# Redesigning a nanobody against a Castellaniella DUF3293 protein

The target is a DUF3293 domain-containing protein from an unclassified Castellaniella.

Target sequence: MTNLAQAYQGARYYIDTPSPILIIIDQPQPDLQALHQQHRCTHSHILTPCNPHSRRLRPAANLRRLAALRHRLDILSATVLPTHNTDPTGQWPDEPGFWIAGLPPHTIRMLAKSFGQNAWVLCPADTIAQLQWAAG

Starting nanobody, numbered sequentially along the chain: QVQLVESGGGLVRPGGSLRLSCAASGSIFSDVTLGWYRQAPGKQRELVARINYNGFPAYADSVKGRFTISRDNAKNAVYLQMNSLKPEDTAVYYCNALDTYYDVRYYWGQGTQVTVSS

Every structure and binding outcome here is a computed prediction, and none has been measured.

## Step 1: V104H

All told, the V104H variant is predicted to bind the target more weakly than the starting design. The nanobody's Val104, in CDR3, rests against the target's His43 and Pro105. With histidine there, the prediction finds no reliable placement for the nanobody. A larger, polar ring may fit this spot less well than a compact hydrophobic group. The starting design stays.

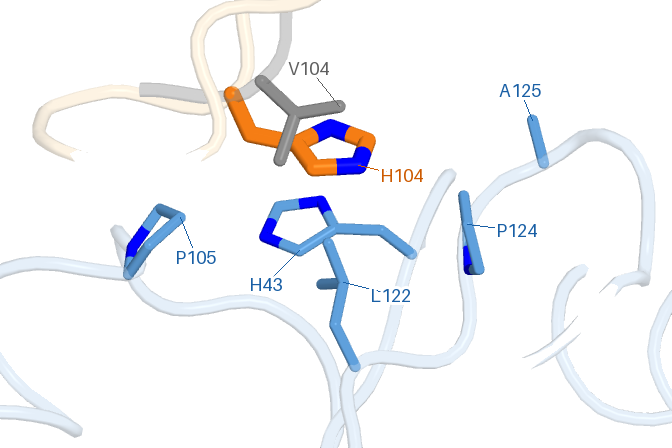
V104H, with the old side chain in gray, the new one in orange, and target residues including His43 and Pro105 in blue. Only one of the repeated predictions is pictured each time, with dashes for its possible hydrogen bonds; the description keeps to bonds found in a majority of the models.

## Step 2: R50K, Y102F and Y106S

In our computational screen, R50K, Y102F and Y106S together are predicted to strengthen binding. In CDR2, Lys50 keeps arginine's salt bridge to the target's Asp26 but gives up its contacts with Ile128 and Gln130. In CDR3, Phe102 grazes the target's Pro104 and Pro105, whereas tyrosine lay against His106. Ser106 hydrogen-bonds to the target's Asp126, which the bulky tyrosine only brushed.

The nanobody also shifts. Its Tyr37, Leu47 and Leu98 gain packing against the target, while Thr33, Phe56 and Thr100 lose contacts. No substitution can take sole credit, and all three carry forward.

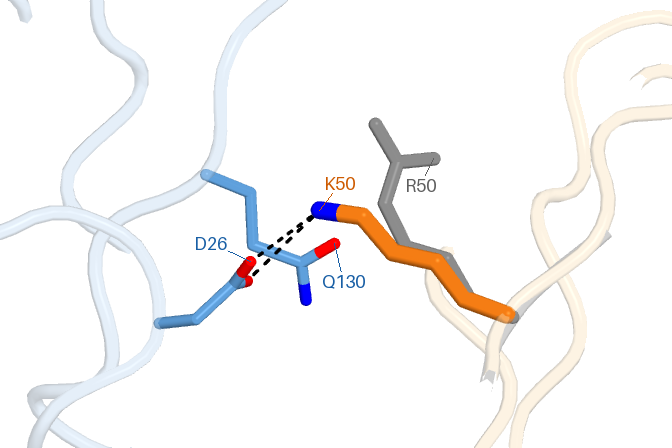
R50K near the target's Asp26 and Gln130, with the old binder laid onto the new pose.

## Step 3: K50S and S106R

After K50S and S106R, the nanobody is predicted to hold the target far more loosely than the best design so far does. The variant has no dependable pose. Serine at 50 lacks the charge and reach for a salt bridge to the target's Asp26, and arginine at 106, despite complementing the target's Asp126 in charge, may be too long. Both are dropped.

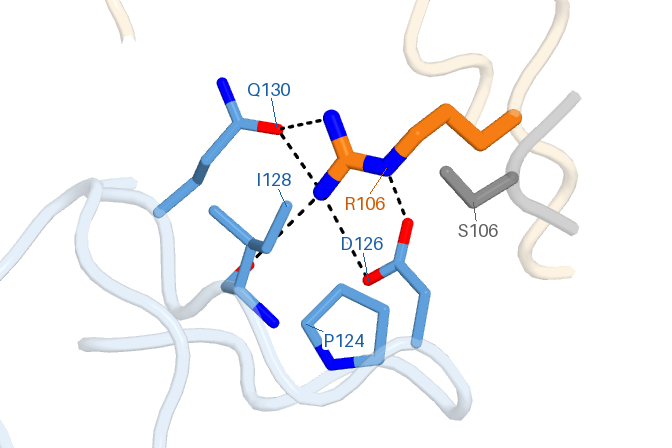
S106R beside the target's Pro124, Asp126, Ile128 and Gln130.

## Step 4: D103Y, V104L and S106V

All told, the variant with D103Y, V104L and S106V is predicted to bind much more weakly. The nanobody's Asp103 only skims the target, but Val104 nestles among the target's His43, Pro105, Leu122 and Pro124. Leucine might crowd that space, and valine at 106 has no hydroxyl to offer the target's Asp126. Without a trustworthy pose the cause stays open, and the set is discarded.

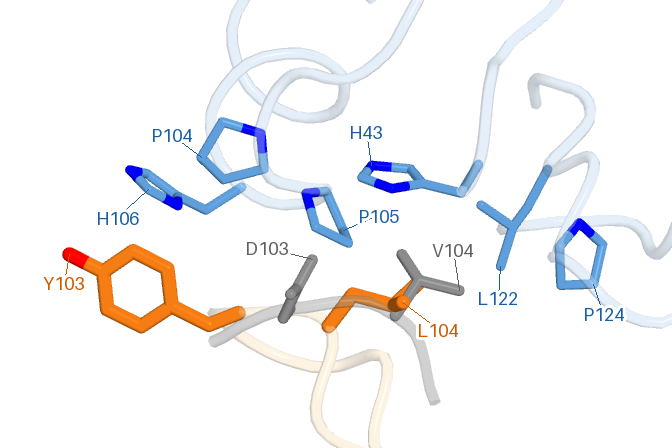
V104L and D103Y with target residues including His43, Pro105, Leu122 and Pro124.

## Step 5: N96S, L98P and F102W

Our screen predicts that N96S, L98P and F102W greatly weaken binding. The nanobody's Asn96 and Phe102 make only glancing contacts, while Leu98 lies against the target's Leu122, Pro124 and Gln130. Proline would shrink that hydrophobic surface and constrain the CDR3 backbone. It is a plausible culprit, but the variant cannot be placed with confidence and the effects cannot be separated. None is kept.

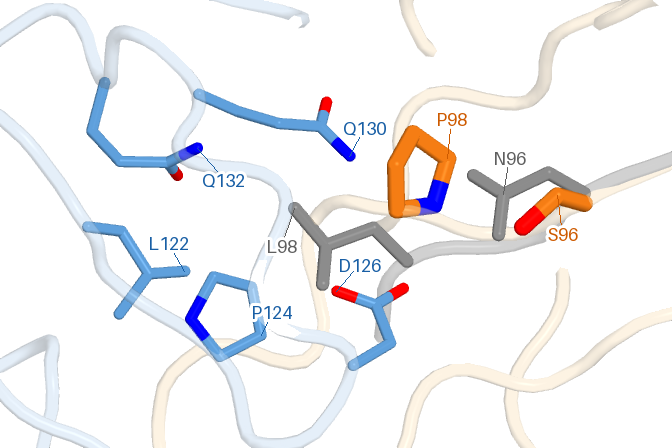
L98P and N96S laid onto the earlier design's pose, near the target's Leu122, Pro124, Asp126 and Gln130.

## Step 6: Y101G

After Y101G, the nanobody is expected to hold the target more tightly than the best design so far does. In the current pose, neither tyrosine nor glycine at this CDR3 position touches the target consistently, so contacts do not explain the gain. Glycine allows backbone angles that other residues disfavor, which may help the loop settle. Gly101 carries forward.

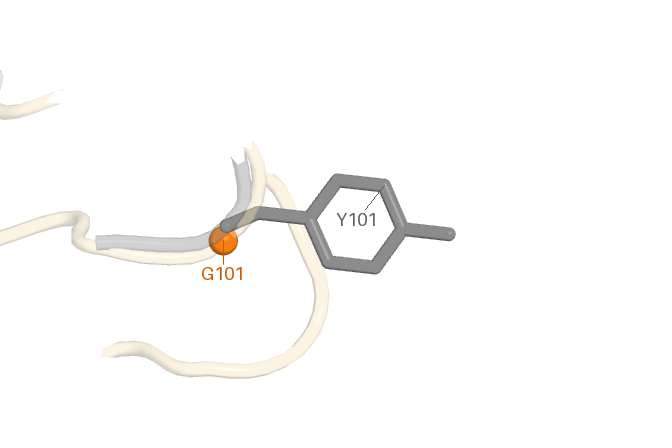
Y101G, with no target residue close enough to be drawn.

## Step 7: D103I

All told, the D103I variant is predicted to bind more weakly. The nanobody's Asp103 just brushes the target's His43, and isoleucine makes no lasting contact. So small a difference explains little, though a hydrophobic side chain with nothing to bury itself against may suit this loop poorly. Asp103 stays.

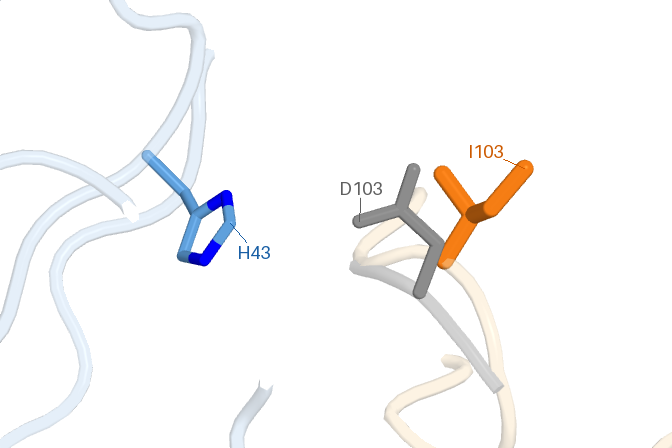
D103I near the target's His43.

## Step 8: T33S and S106I

In our screen, T33S with S106I is predicted to weaken binding sharply. At CDR1 position 33, threonine and serine both graze the target's Gln130. Ile106 leans on the target's Pro124 and Asp126 but cannot make serine's hydrogen bond, and the nanobody's Leu98 and Val104 lose their hold on Pro124. The larger side chain may be displacing its neighbors, although it is not tested alone. The pair is dropped.

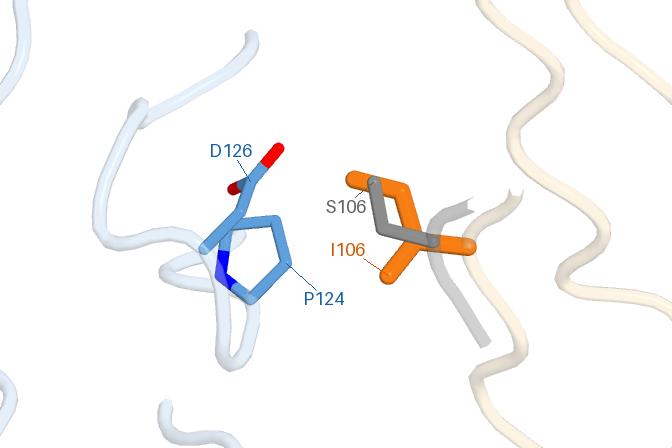
S106I beside the target's Pro124 and Asp126.

## Step 9: K50S, F102L and S106K

After K50S, F102L and S106K, the modelled grip on the target is far looser. In the best design so far, Lys50 pairs with the target's Asp26 and also hydrogen-bonds to its Gln130, while Phe102 has no regular partner. The variant yields no reliable pose. As in step 3, losing both Lys50 and Ser106 is a likely cause, and a positive charge at 106 does not compensate. All three are discarded.

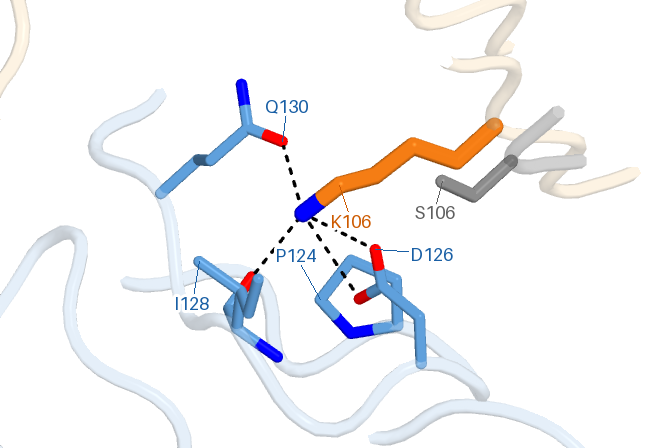
S106K with the target's Pro124, Asp126, Ile128 and Gln130.

## Step 10: D31F

All told, the D31F variant is predicted to bind much more weakly. Asp31, in CDR1, forms a salt bridge with the target's Arg109. Phenylalanine instead lies against the target's Arg109 and Gly136, and the nanobody shifts. Its Tyr53 and Thr100 gain hydrogen bonds, but Lys50 loses its bond to the target's Gln130, Ser106 loses its bond to Asp126, and Val104 leaves Pro124. The new contacts appear a poor trade, so Asp31 stays.

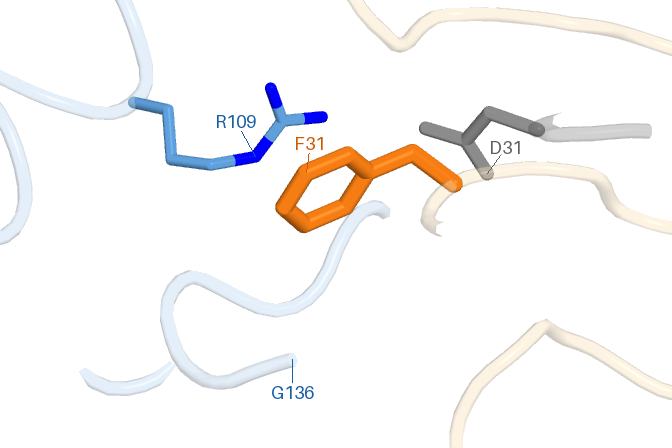
D31F next to the target's Arg109 and Gly136.

## Step 11: K50R, T100V and S106L

Our screen predicts a large loss of binding from K50R, T100V and S106L. Arginine keeps the positive charge at 50, and valine resembles the threonine that rests on the target's Pro105. Leucine is the biggest chemical departure, removing the hydroxyl that bonds to the target's Asp126. No convincing pose emerges to show which matters, and the set is dropped.

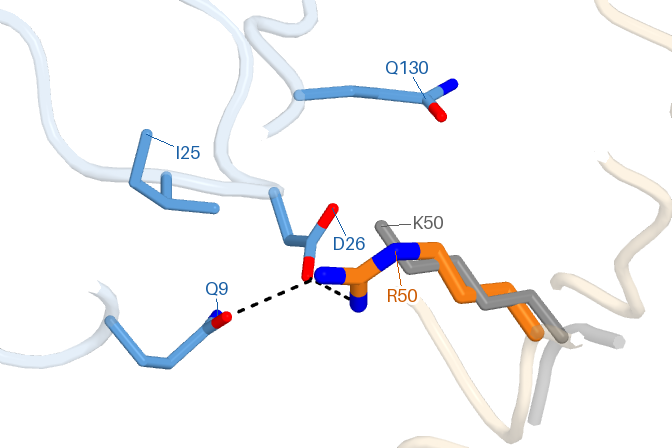
K50R among the target's Gln9, Ile25, Asp26 and Gln130.

## Step 12: S106Y

After S106Y, the nanobody is predicted to hold the target far more loosely than the best design so far does. Restoring the original tyrosine removes the hydrogen bond to the target's Asp126. The ring only skims the target's Pro124 and Ala125, and the nanobody adopts a different pose. This isolates position 106, and because tyrosine also has a hydroxyl, it suggests that small size matters as well. Ser106 stays.

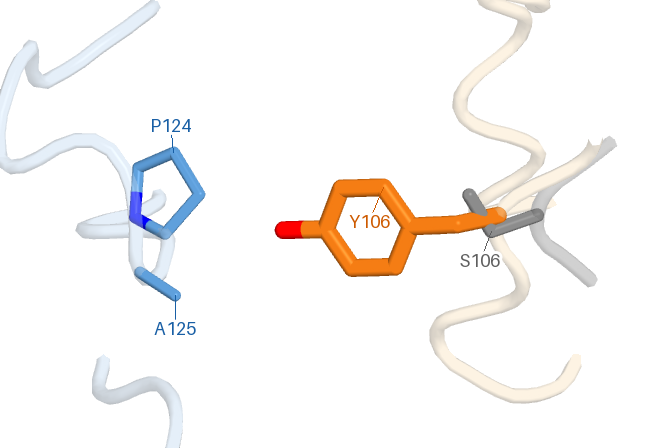
S106Y near the target's Pro124 and Ala125, with the old binder laid onto the new pose.

## Step 13: N96H and T100V

All told, the variant with N96H and T100V is predicted to bind more strongly. At the base of CDR3, Asn96 only brushes the target's Asp126 and Gln130, whereas histidine hydrogen-bonds to Asp126. Val100 keeps threonine's contact with the target's Pro105 and adds Leu122, as suits a methyl group replacing a hydroxyl beside a hydrophobic patch. Either or both could be responsible, and both carry forward.

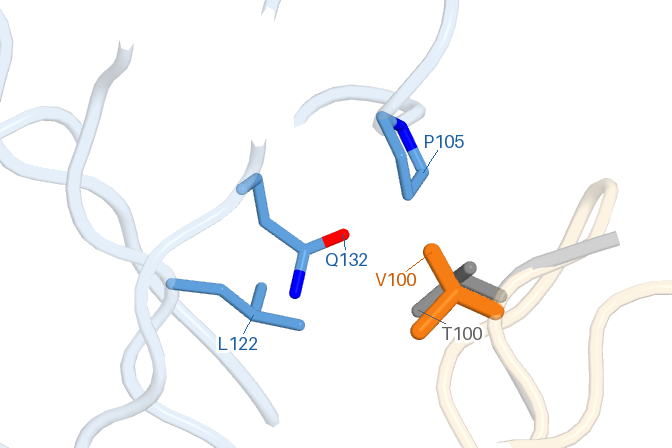
T100V with the target's Pro105, Leu122 and Gln132.

## Step 14: L98R, F102Y and V104I

In our screen, L98R, F102Y and V104I are predicted to weaken binding greatly. Arginine puts a charge where the nanobody's Leu98 meets the target's Pro124 and Gln130. Isoleucine enlarges the closely surrounded Val104, and tyrosine adds a hydroxyl to a ring that grazes the target's Pro104 and Pro105. The variant has no dependable placement, so these remain suspicions. None is kept.

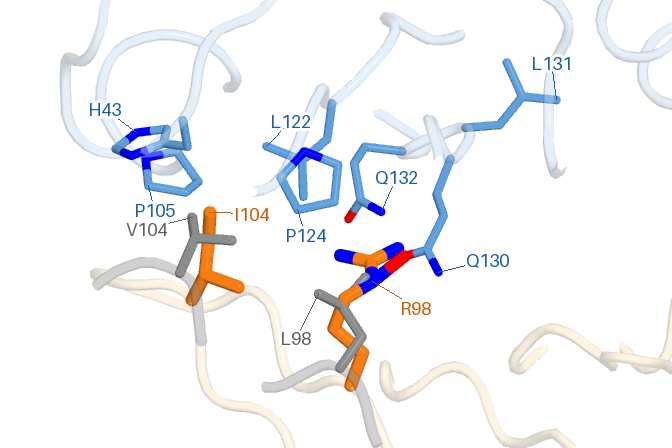
V104I and L98R with target residues including His43, Pro105, Leu122, Pro124 and Gln130.

## Step 15: K50R and R105Y

After K50R and R105Y, the predicted hold on the target is far looser. Arg50 keeps the salt bridge to the target's Asp26 but hydrogen-bonds to Gln9 instead of Gln130. The nanobody's Tyr37 loses its bond to Gln130 too. Lysine may fit this polar cluster better, though the change at CDR3 position 105, where neither residue engages the target, could act indirectly. Both are dropped.

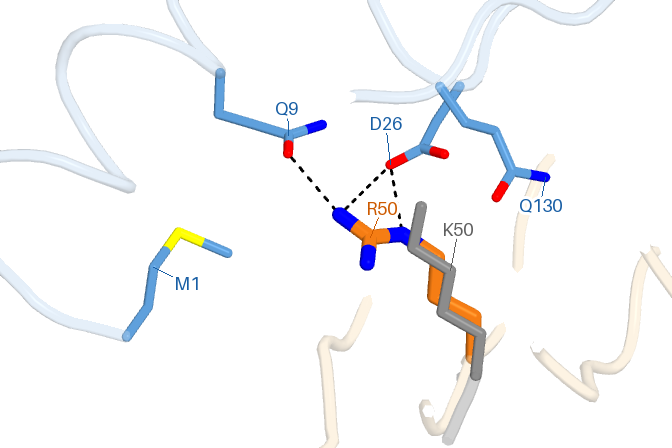
K50R with the target's Met1, Gln9, Asp26 and Gln130.

## Step 16: L98V and G101Y

All told, the variant with L98V and G101Y is predicted to bind much more weakly. The shorter Val98 still meets the target's Gln130 but no longer reaches Pro124, and Tyr101 loses glycine's light touch on the target's Pro105. The nanobody's Tyr37 and Lys50 also stop hydrogen-bonding to Gln130. Since this undoes the gain of step 6, valine cannot be blamed alone. The pair is discarded.

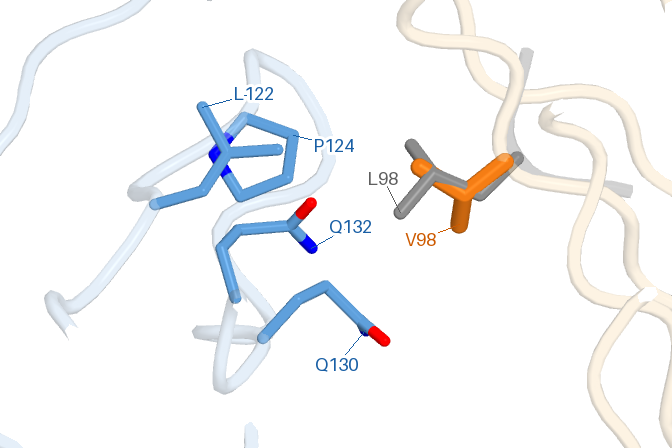
L98V near the target's Leu122, Pro124, Gln130 and Gln132.

## Step 17: V100I and S106E

Our screen predicts that V100I with S106E weakens binding sharply. Isoleucine adds bulk where the nanobody's Val100 meets the target's Pro105 and Leu122. Glutamate replaces a hydrogen-bond donor with a negative charge beside the target's Asp126. Repulsion is a reasonable guess, but there is no reliable pose to confirm it. Neither is kept.

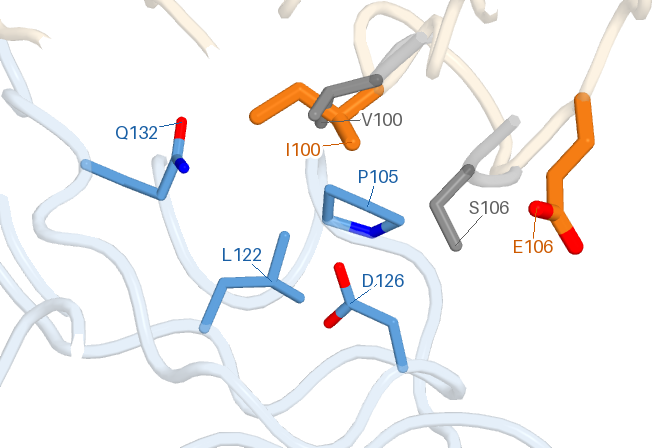
V100I and S106E with the target's Pro105, Leu122, Asp126 and Gln132.

## Step 18: Y53S, Y59P and D99E

After Y53S, Y59P and D99E, the nanobody is predicted to hold the target more tightly than the best design so far does. Positions 53 and 59 in CDR2 and 99 in CDR3 have no consistent target contact before or after. Elsewhere, the nanobody's framework Gln44 gains a hydrogen bond to the backbone of the target's Pro28. The effect seems indirect, and contacts do not reveal which substitution causes it. All three carry forward.

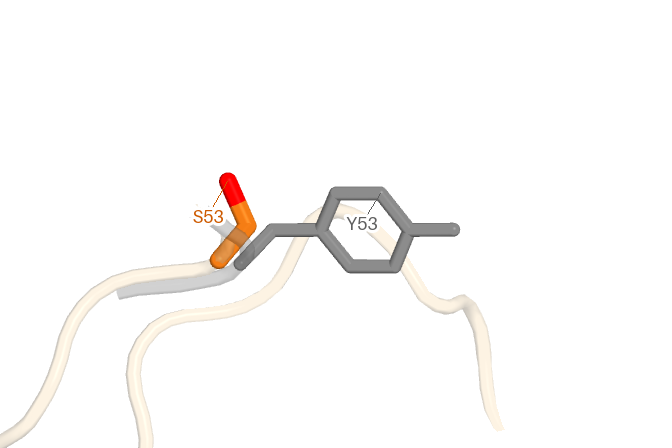
Y53S, with no target residue near enough to be drawn.

## The final design

The step 18 design is the best overall, with a confidently modelled interface and far stronger predicted binding than the start. It carries R50K, Y53S, Y59P, N96H, D99E, T100V, Y101G, Y102F and Y106S.

Final sequence: QVQLVESGGGLVRPGGSLRLSCAASGSIFSDVTLGWYRQAPGKQRELVAKINSNGFPAPADSVKGRFTISRDNAKNAVYLQMNSLKPEDTAVYYCHALEVGFDVRSYWGQGTQVTVSS

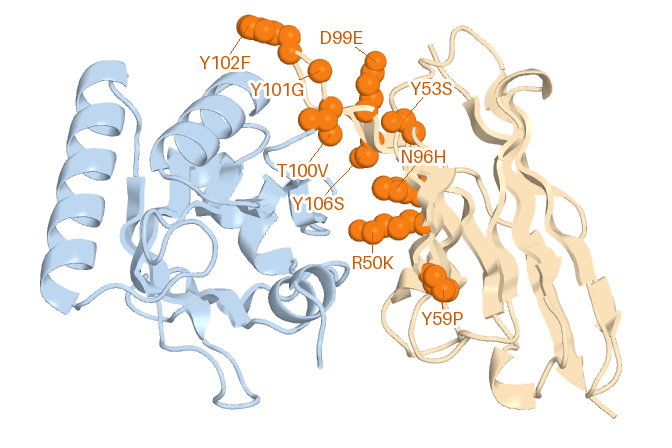
The final complex, with the target in pale blue, the binder in pale orange, and side chains that differ from the start as orange spheres.

## What this target wants

The predictions favor hydrogen-bond donors around the target's Asp126, supplied by the nanobody's His96, Ser106 and framework Trp108. Position 106 appears to need a small polar side chain: every variant replacing serine fares far worse, though only tyrosine is tested alone.

They also favor lysine at nanobody position 50, bridging the target's Asp26 and Gln130. The framework helps here, with Leu47 against Asp26, Gln44 against Pro28, and Tyr37 meeting Ile128 and Gln130.

The target's Pro104, Pro105, Leu122 and Pro124 suit closely fitted hydrophobic groups, provided by the nanobody's Leu98, Val100, Phe102 and Val104, with glycine favored at 101 in the same loop.

The predictions argue against hydrophobic replacements for the nanobody's Asp31 and Asp103, and against histidine at 104. Variants that enlarge Val100 or Val104, or shorten or charge Leu98, also fare poorly, although most of that evidence comes from combined substitutions.